Antibody edits against the bacterial competence protein TfoX

Target sequence: MSKPLQNDLPGLGPKSLAMLAAAGIHDRAALQRLGAVAAYLQIKRAGQPPSLNLLWALEGALTGQHWQTVAREERTRLLLTLDAAQHPPSP

Starting antibody Fv, numbered sequentially along each chain: VH: QVQLVQSGAEVKKPGASVKVSCKGSGYTFTDYDIHWVRQAPGQRLEWIGEIDPEDGKAKYNQKFKGRVTLTVDISASTAYMELSSLRSEDTAVYYCARELHLGIFTIWGQGTLVTVSS VL: DVVMTQSPLSLPVTPGEPASISCRSSQSVLGNDDKNYLNWYLQKPGQSPQLLIYGGSNRLSGVPDRFSGSGSGTDFTLKISRVEAEDVGVYYCMQGLQLPLTFGQGTKVEIK

Structure prediction before any mutation:
């Protein structure tokens, strides 16, 4: 099963799409429901920790920004969201 | 989980050197800069420098000019701070911290007490 | 170096009462992106510092809403609307705009 995801996820290469698929994220709608941070964490739980370049690319695919723009302009927001998601409060 | 774990306390004589380690876990080590900050007894926090683990490039507070060296061992996910020509005023707790962006430190090591005395 | 000056340096507070801490910088910490690079840390007794507020006014997730930050440029304030026993410690402001990164003197908050 090497077919790419069938949707318009600009800026995501074959390796990134494979990581999404391996984590059970198969289209843009699924990625959009999760958001970039939750998707990144879902991929992380499925294997080795991916680099933050993946996080920037996931956000860019959803927002239409280039991943380098995301890395420069959204770092604080995305990483604070990531930190919060890795340490959620217990119910 | 995400954490930074530092090496244990050190007692040194004036003129010696000390090397403190800071091991990161639970994240991709090369994705975040590591900063070093110290706190002498009764004093404010004082920034020592930072290192980018991806390329090993460090920046230093001029106050420590020529006495501090920051390094990383990527394969061990560990940063090091070496301070040479120790003086009694270098007695402090030394912290490493992981930087998100421009002084935003959400993850800190537990601190390493360095005592310099004759 | 950007000098950070806090007042008061010691702040004894009755539980349930408000607290207010001032921080002034010798140079503006407002970046070209119109964001303030001013952060507030709490160091509880025997612990490493922990982030409370970033960018002058943004509360870190998990920080209680009784903490609030305000101000811009050179003049910033941290407020605790109702001080609790767990809030004791030393509060530091810190600027992240220019190297070297610099901290205020600290404000020791304690229950009287």
């Amino acid at each position: 099963m090497s077919k790419p995801l069938q949707n318009d996820l600009p800026g995501l290469g074959p390796k990134s799409l494979a990581m999404l698929a391996a984590a059970g994220i198969h289209d843009r709608a699924a990625l959009q429901r999760l958001g970039a941070v939750a998707a990144y964490l879902q991929i992380k739980r499925a294997g080795q920790p991916p680099s933050l370049n993946l996080l920037w690319a996931l956000e860019g695919a959803l927002t239409g920004q280039h991943w380098q723009t995301v890395a420069r302009e959204e770092r604080t927001r995305l990483l604070l969201t990531l930190d919060a998601a890795q340490h959620p409060p217990s119910p | 989980q995400v954490q930074l774990v530092q090496s244990g306390a050190e007692v040194k004589k004036p003129g010696a050197s000390v090397k403190v380690s800071c091991k990161g876990s639970g994240y991709t080590f090369t994705d975040y800069d590591i900063h070093w900050v110290r706190q002498a007894p009764g004093q404010r926090l004082e920034w020592i420098g930072e290192i980018d683990p991806e390329d090993g490039k460090a920046k230093y507070n001029q106050k420590f000019k020529g006495r501090v060296t920051l390094t990383v061992d990527i394969s061990a996910s560990t940063a090091y701070m070496e301070l040479s020509s120790l003086r009694s005023e270098d007695t402090a707790v030394y912290y490493c911290a992981r930087e998100l962006h421009l002084g935003i430190f959400t993850i800190w090591g537990q601190g390493t007490l360095v005592t310099v005395s004759s | 170096d950007v000098v950070m000056t806090q007042s008061p340096l010691s702040l004894p507070v009755t539980p349930g009462e408000p607290a207010s801490i001032s921080c002034r910088s010798s140079q503006s910490v407002l970046g070209n992106d119109d964001k303030n690079y001013l952060n507030w840390y709490l160091q509880k007794p025997g612990q490493s510092p922990q982030l409370l507020i970033y960018g002058g006014s943004n509360r870190l997730s998990g920080v209680p809403d009784r903490f609030s930050g305000s101000g811009s440029g050179t003049d910033f304030t941290l407020k605790i609307s109702r001080v609790e026993a767990e809030d004791v410690g030393v509060y530091y402001c810190m600027q992240g705009l220019q190297l070297p990164l610099t901290f205020g003197q600290g404000t020791k908050v304690e229950i009287k």

All structures and outcomes described here are computed predictions, and none comes from an experiment.

What happens with Y to R at heavy-chain position 32, in CDR-H1?

Result: A large predicted loss. Heavy-chain Y32 rests against target L52 and L79, whereas the mutant cannot be placed reliably on the target. A flexible, charged side chain is probably a poor substitute for a ring against these leucines.

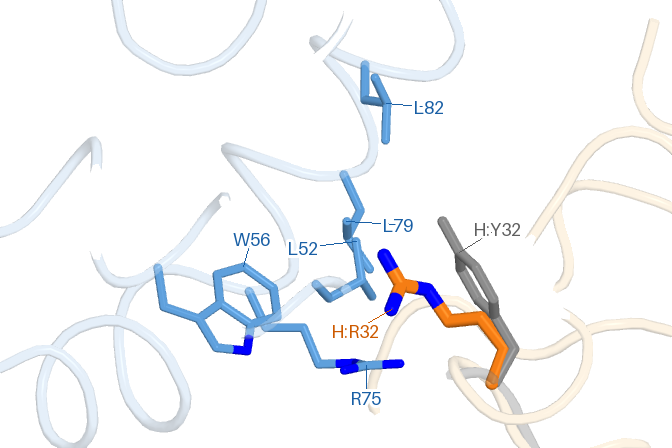
Heavy-chain Y to R at position 32 is overlaid on the earlier pose near target L52 and L79, with the old side chain gray, the new one orange and target residues blue. The close-ups each come from a single predicted structure, whose polar contacts are dashed; some don't hold up in repeat predictions, and the text doesn't count them.

How does D to T at heavy-chain position 31, also in CDR-H1, fare?

Result: The predicted loss is large. Heavy-chain D31 contacts target S51 and L52 and hydrogen-bonds to the L52 backbone, while its own backbone bonds to target R75. The mutant has no dependable binding geometry, perhaps because threonine cannot reproduce the carboxylate's hydrogen bond.

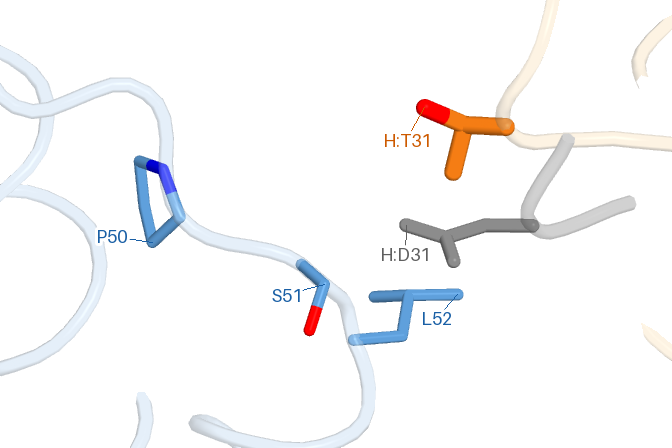
Heavy-chain D to T at position 31 is shown with target P50, S51 and L52.

What follows from I to L at heavy-chain position 104, in CDR-H3?

Result: The prediction is essentially unchanged, and isoleucine stays. Both isomers only graze target T76. The hydrogen bond from heavy-chain H101 to target T76 disappears, which suggests that it is dispensable.

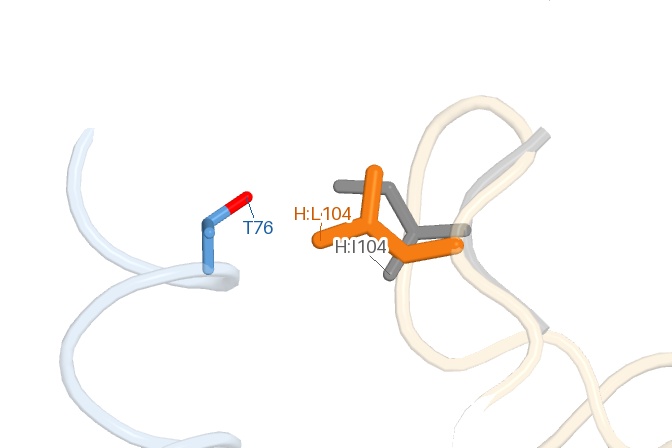
Heavy-chain I to L at position 104 appears beside target T76.

What does Y to Q at heavy-chain position 32 do?

Result: It brings a predicted loss. Tyrosine's contacts with target L52 and L79 give way to an uncertain placement. Glutamine is uncharged, but its polar amide likely covers the leucines less well than a ring.

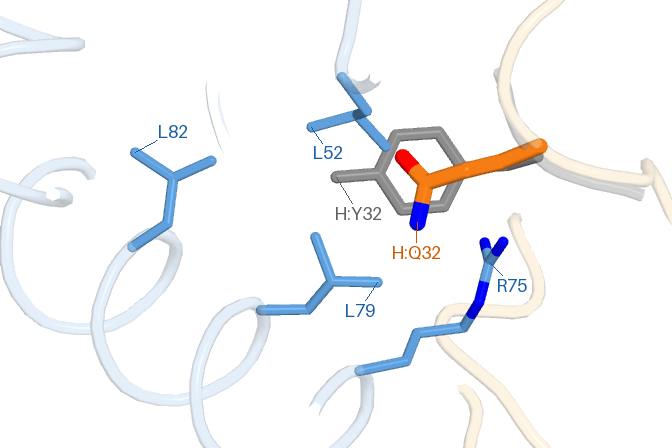
Heavy-chain Y to Q at position 32 is shown with target L52, R75, L79 and L82.

How does the design respond to L to F at heavy-chain position 100, in CDR-H3?

Result: A large predicted loss follows. Heavy-chain L100 nestles against target L79 and L80, and its backbone hydrogen-bonds to target R75. The mutant lacks a reliable pose. Phenylalanine is also hydrophobic, so its bulk or flat shape may be the problem.

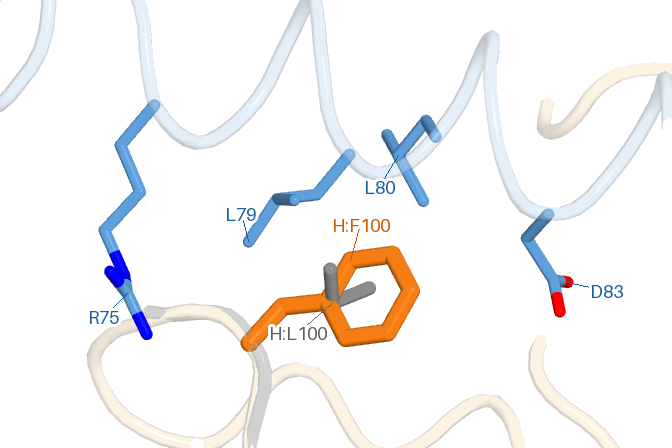
Heavy-chain L to F at position 100 appears among target R75, L79, L80 and D83.

What is the effect of Y to F at light-chain position 54, in the framework?

Result: There is little predicted change, so tyrosine remains. Light-chain Y54 touches target T76 and L80. Phenylalanine keeps only the L80 contact, and light-chain L60 loses its own contact with that leucine. The hydroxyl appears to add little.

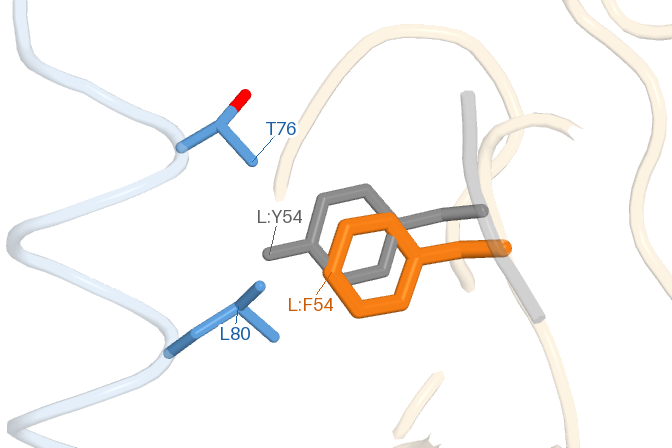
Light-chain Y to F at position 54 is shown with target T76 and L80.

What comes of Y to N at heavy-chain position 32?

Result: This mutant shows a large predicted loss. Its position on the target is uncertain, but short, polar asparagine seems unlikely to span target L52 and L79 as tyrosine does.

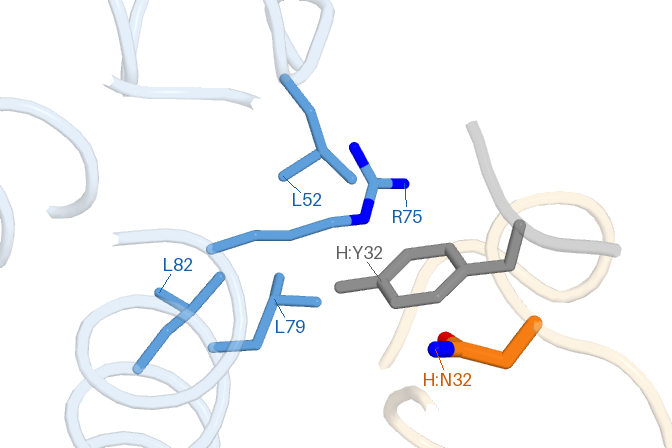
Heavy-chain Y to N at position 32 appears near target L52, R75, L79 and L82.

How does E to R at heavy-chain position 99, in CDR-H3, turn out?

Result: The prediction holds about level, and the edit is not kept. Glutamate only brushes target R75, while arginine puts a like charge near it. Heavy-chain D31 loses its backbone bond to target R75, and heavy-chain H101 loses its contacts with target R75 and T76. The contacts do not explain why this is tolerated.

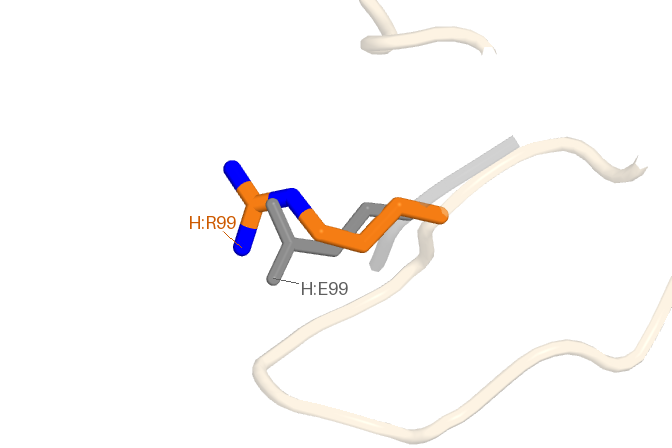
Heavy-chain E to R at position 99 is shown with no target residue close enough to draw.

What happens with Y to E at heavy-chain position 32?

Result: The edit causes a large predicted loss. No trustworthy pose replaces the one with tyrosine against target L52 and L79. Burying a carboxylate beside leucines would probably cost hydration with little in return.

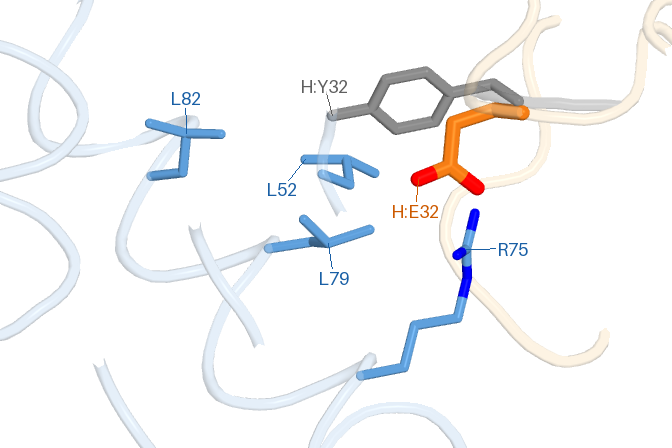
Heavy-chain Y to E at position 32 is overlaid on the earlier pose near target L52, R75 and L79.

What does Y to M at light-chain position 54 do?

Result: Neither a gain nor a loss is predicted, and tyrosine stays. Methionine retains the contact with target L80 but not T76, and light-chain L60 again parts from target L80. An aromatic ring seems unnecessary here.

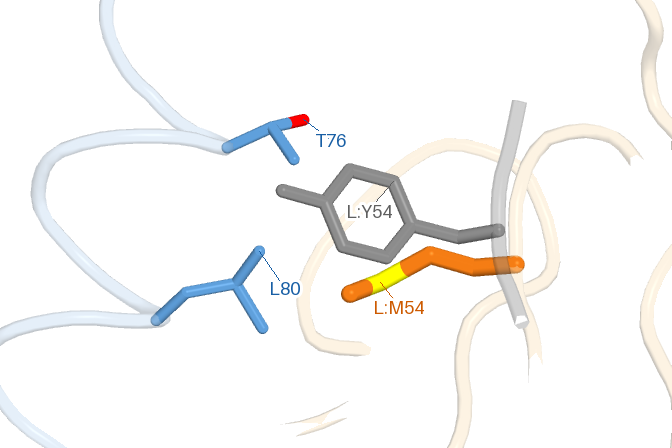
Light-chain Y to M at position 54 appears beside target T76 and L80.

How does L to D at heavy-chain position 100 fare?

Result: The outcome is a large predicted loss. Leucine lies against target L79 and L80, but the mutant cannot be positioned with confidence. A short, charged side chain presumably suits this nonpolar patch poorly.

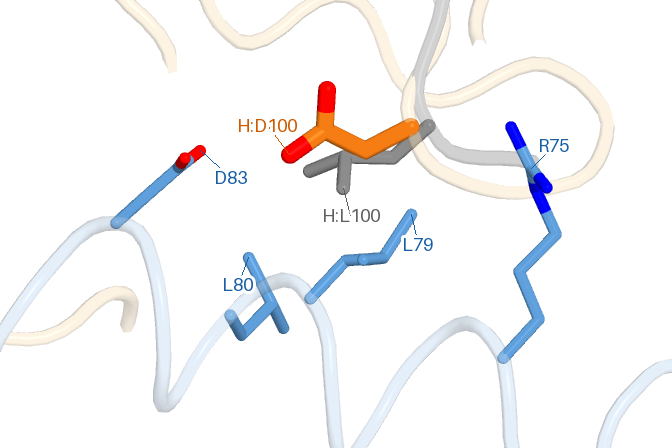
Heavy-chain L to D at position 100 is overlaid on the earlier pose among target R75, L79, L80 and D83.

What follows from L to I at heavy-chain position 100?

Result: A predicted gain makes this mutant the best design so far. Like leucine, isoleucine contacts target L79 and L80 and bonds through its backbone to target R75. Branching nearer the backbone may improve the fit, though the unchanged contacts cannot establish that.

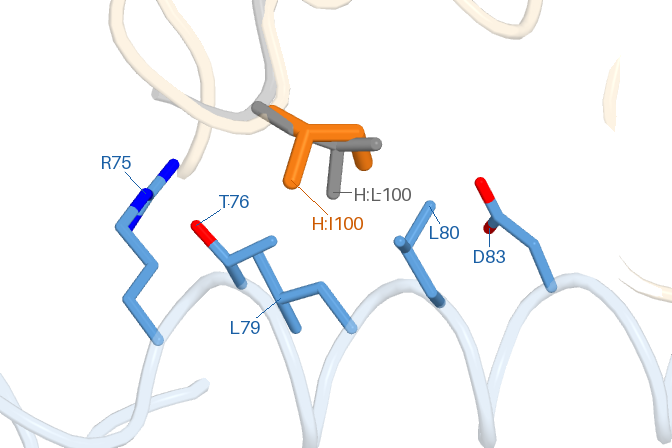
Heavy-chain L to I at position 100 is shown with target R75, T76, L79, L80 and D83.

With heavy-chain I100 carried forward, what comes of L to R at heavy-chain position 102, in CDR-H3?

Result: The edit gives a predicted gain and joins I100 in the best design so far. Neither leucine nor arginine touches the target consistently here, so direct contacts leave the gain unexplained.

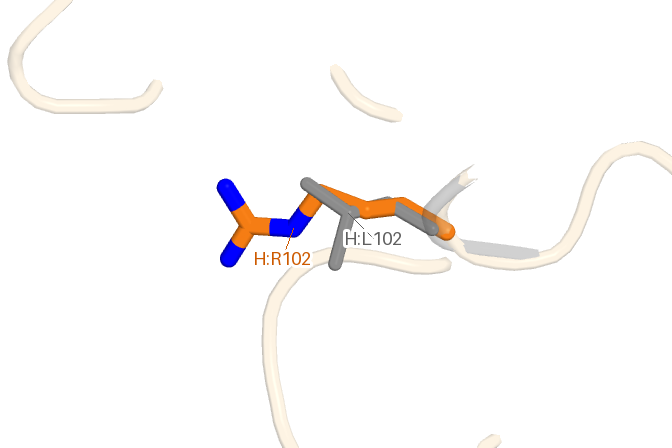
Heavy-chain L to R at position 102 appears with no target residue near enough to draw.

With both edits in place, what does L to F at light-chain position 97, in CDR-L3, do?

Result: The prediction barely moves, and leucine is retained. Neither side chain makes lasting contact with the target. Heavy-chain I107, which touches target H87 in the best design so far, loses that contact at no evident cost.

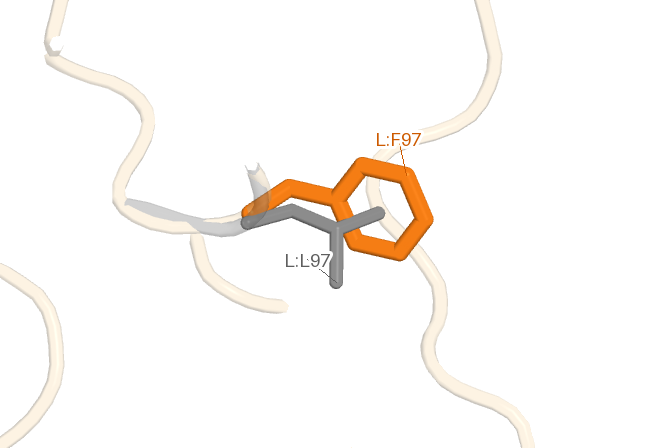
Light-chain L to F at position 97 is shown with no target residue in drawing range.

How does Y to K at light-chain position 54 turn out?

Result: There is a predicted loss against the best design so far. Lysine still touches target T76 and L80, but heavy-chain I100 and light-chain L60 both lose contact with L80. Earlier mutants tolerate losing the L60 contact, so the added charge or the disturbed I100 packing is the likelier cause.

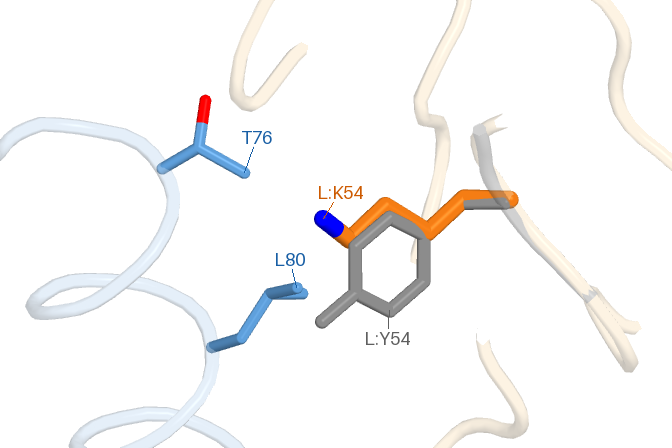
Light-chain Y to K at position 54 appears with target T76 and L80.

What is the effect of I to S at heavy-chain position 104?

Result: A large loss is predicted. Isoleucine skims target T76 and L80, whereas serine makes no persistent contact, and heavy-chain I107 separates from target H87. Since leucine is tolerated here, hydrophobic bulk may help hold the loop in shape.

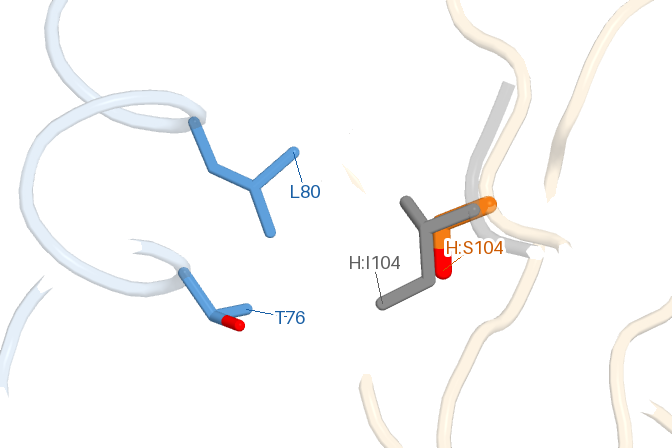
Heavy-chain I to S at position 104 is shown with target T76 and L80.

The best design overall carries two heavy-chain edits, L to I at position 100 and L to R at position 102. Together they give a large predicted gain over the start, with a moderately confident modelled interface.

Final sequence: VH: QVQLVQSGAEVKKPGASVKVSCKGSGYTFTDYDIHWVRQAPGQRLEWIGEIDPEDGKAKYNQKFKGRVTLTVDISASTAYMELSSLRSEDTAVYYCAREIHRGIFTIWGQGTLVTVSS VL: DVVMTQSPLSLPVTPGEPASISCRSSQSVLGNDDKNYLNWYLQKPGQSPQLLIYGGSNRLSGVPDRFSGSGSGTDFTLKISRVEAEDVGVYYCMQGLQLPLTFGQGTKVEIK

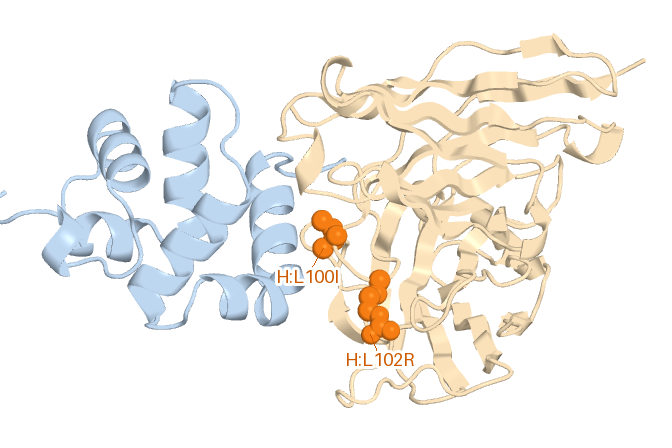
The final complex shows the target in pale blue, the binder in pale orange and the side chains that differ from the start as orange spheres.

Against TfoX, the predictions favor well-fitted nonpolar contact with target L52, L79 and L80. That means tyrosine at heavy-chain 32, isoleucine at heavy-chain 100, and tyrosine, phenylalanine or methionine at light-chain 54. They also favor aspartate at heavy-chain 31 for its bond to the target backbone, isoleucine or leucine at heavy-chain 104 and, for unclear reasons, arginine at heavy-chain 102.

Other modelled polar contacts remain untested by edits. Heavy-chain G26 bonds through its backbone to target K44, and heavy-chain T28 to the backbone of target P49 and P50. Target D83 takes a salt bridge from heavy-chain R98 and a hydrogen bond from heavy-chain T106.

The predictions argue against arginine, glutamine, asparagine or glutamate at heavy-chain 32, threonine at heavy-chain 31, phenylalanine or aspartate at heavy-chain 100, serine at heavy-chain 104 and lysine at light-chain 54.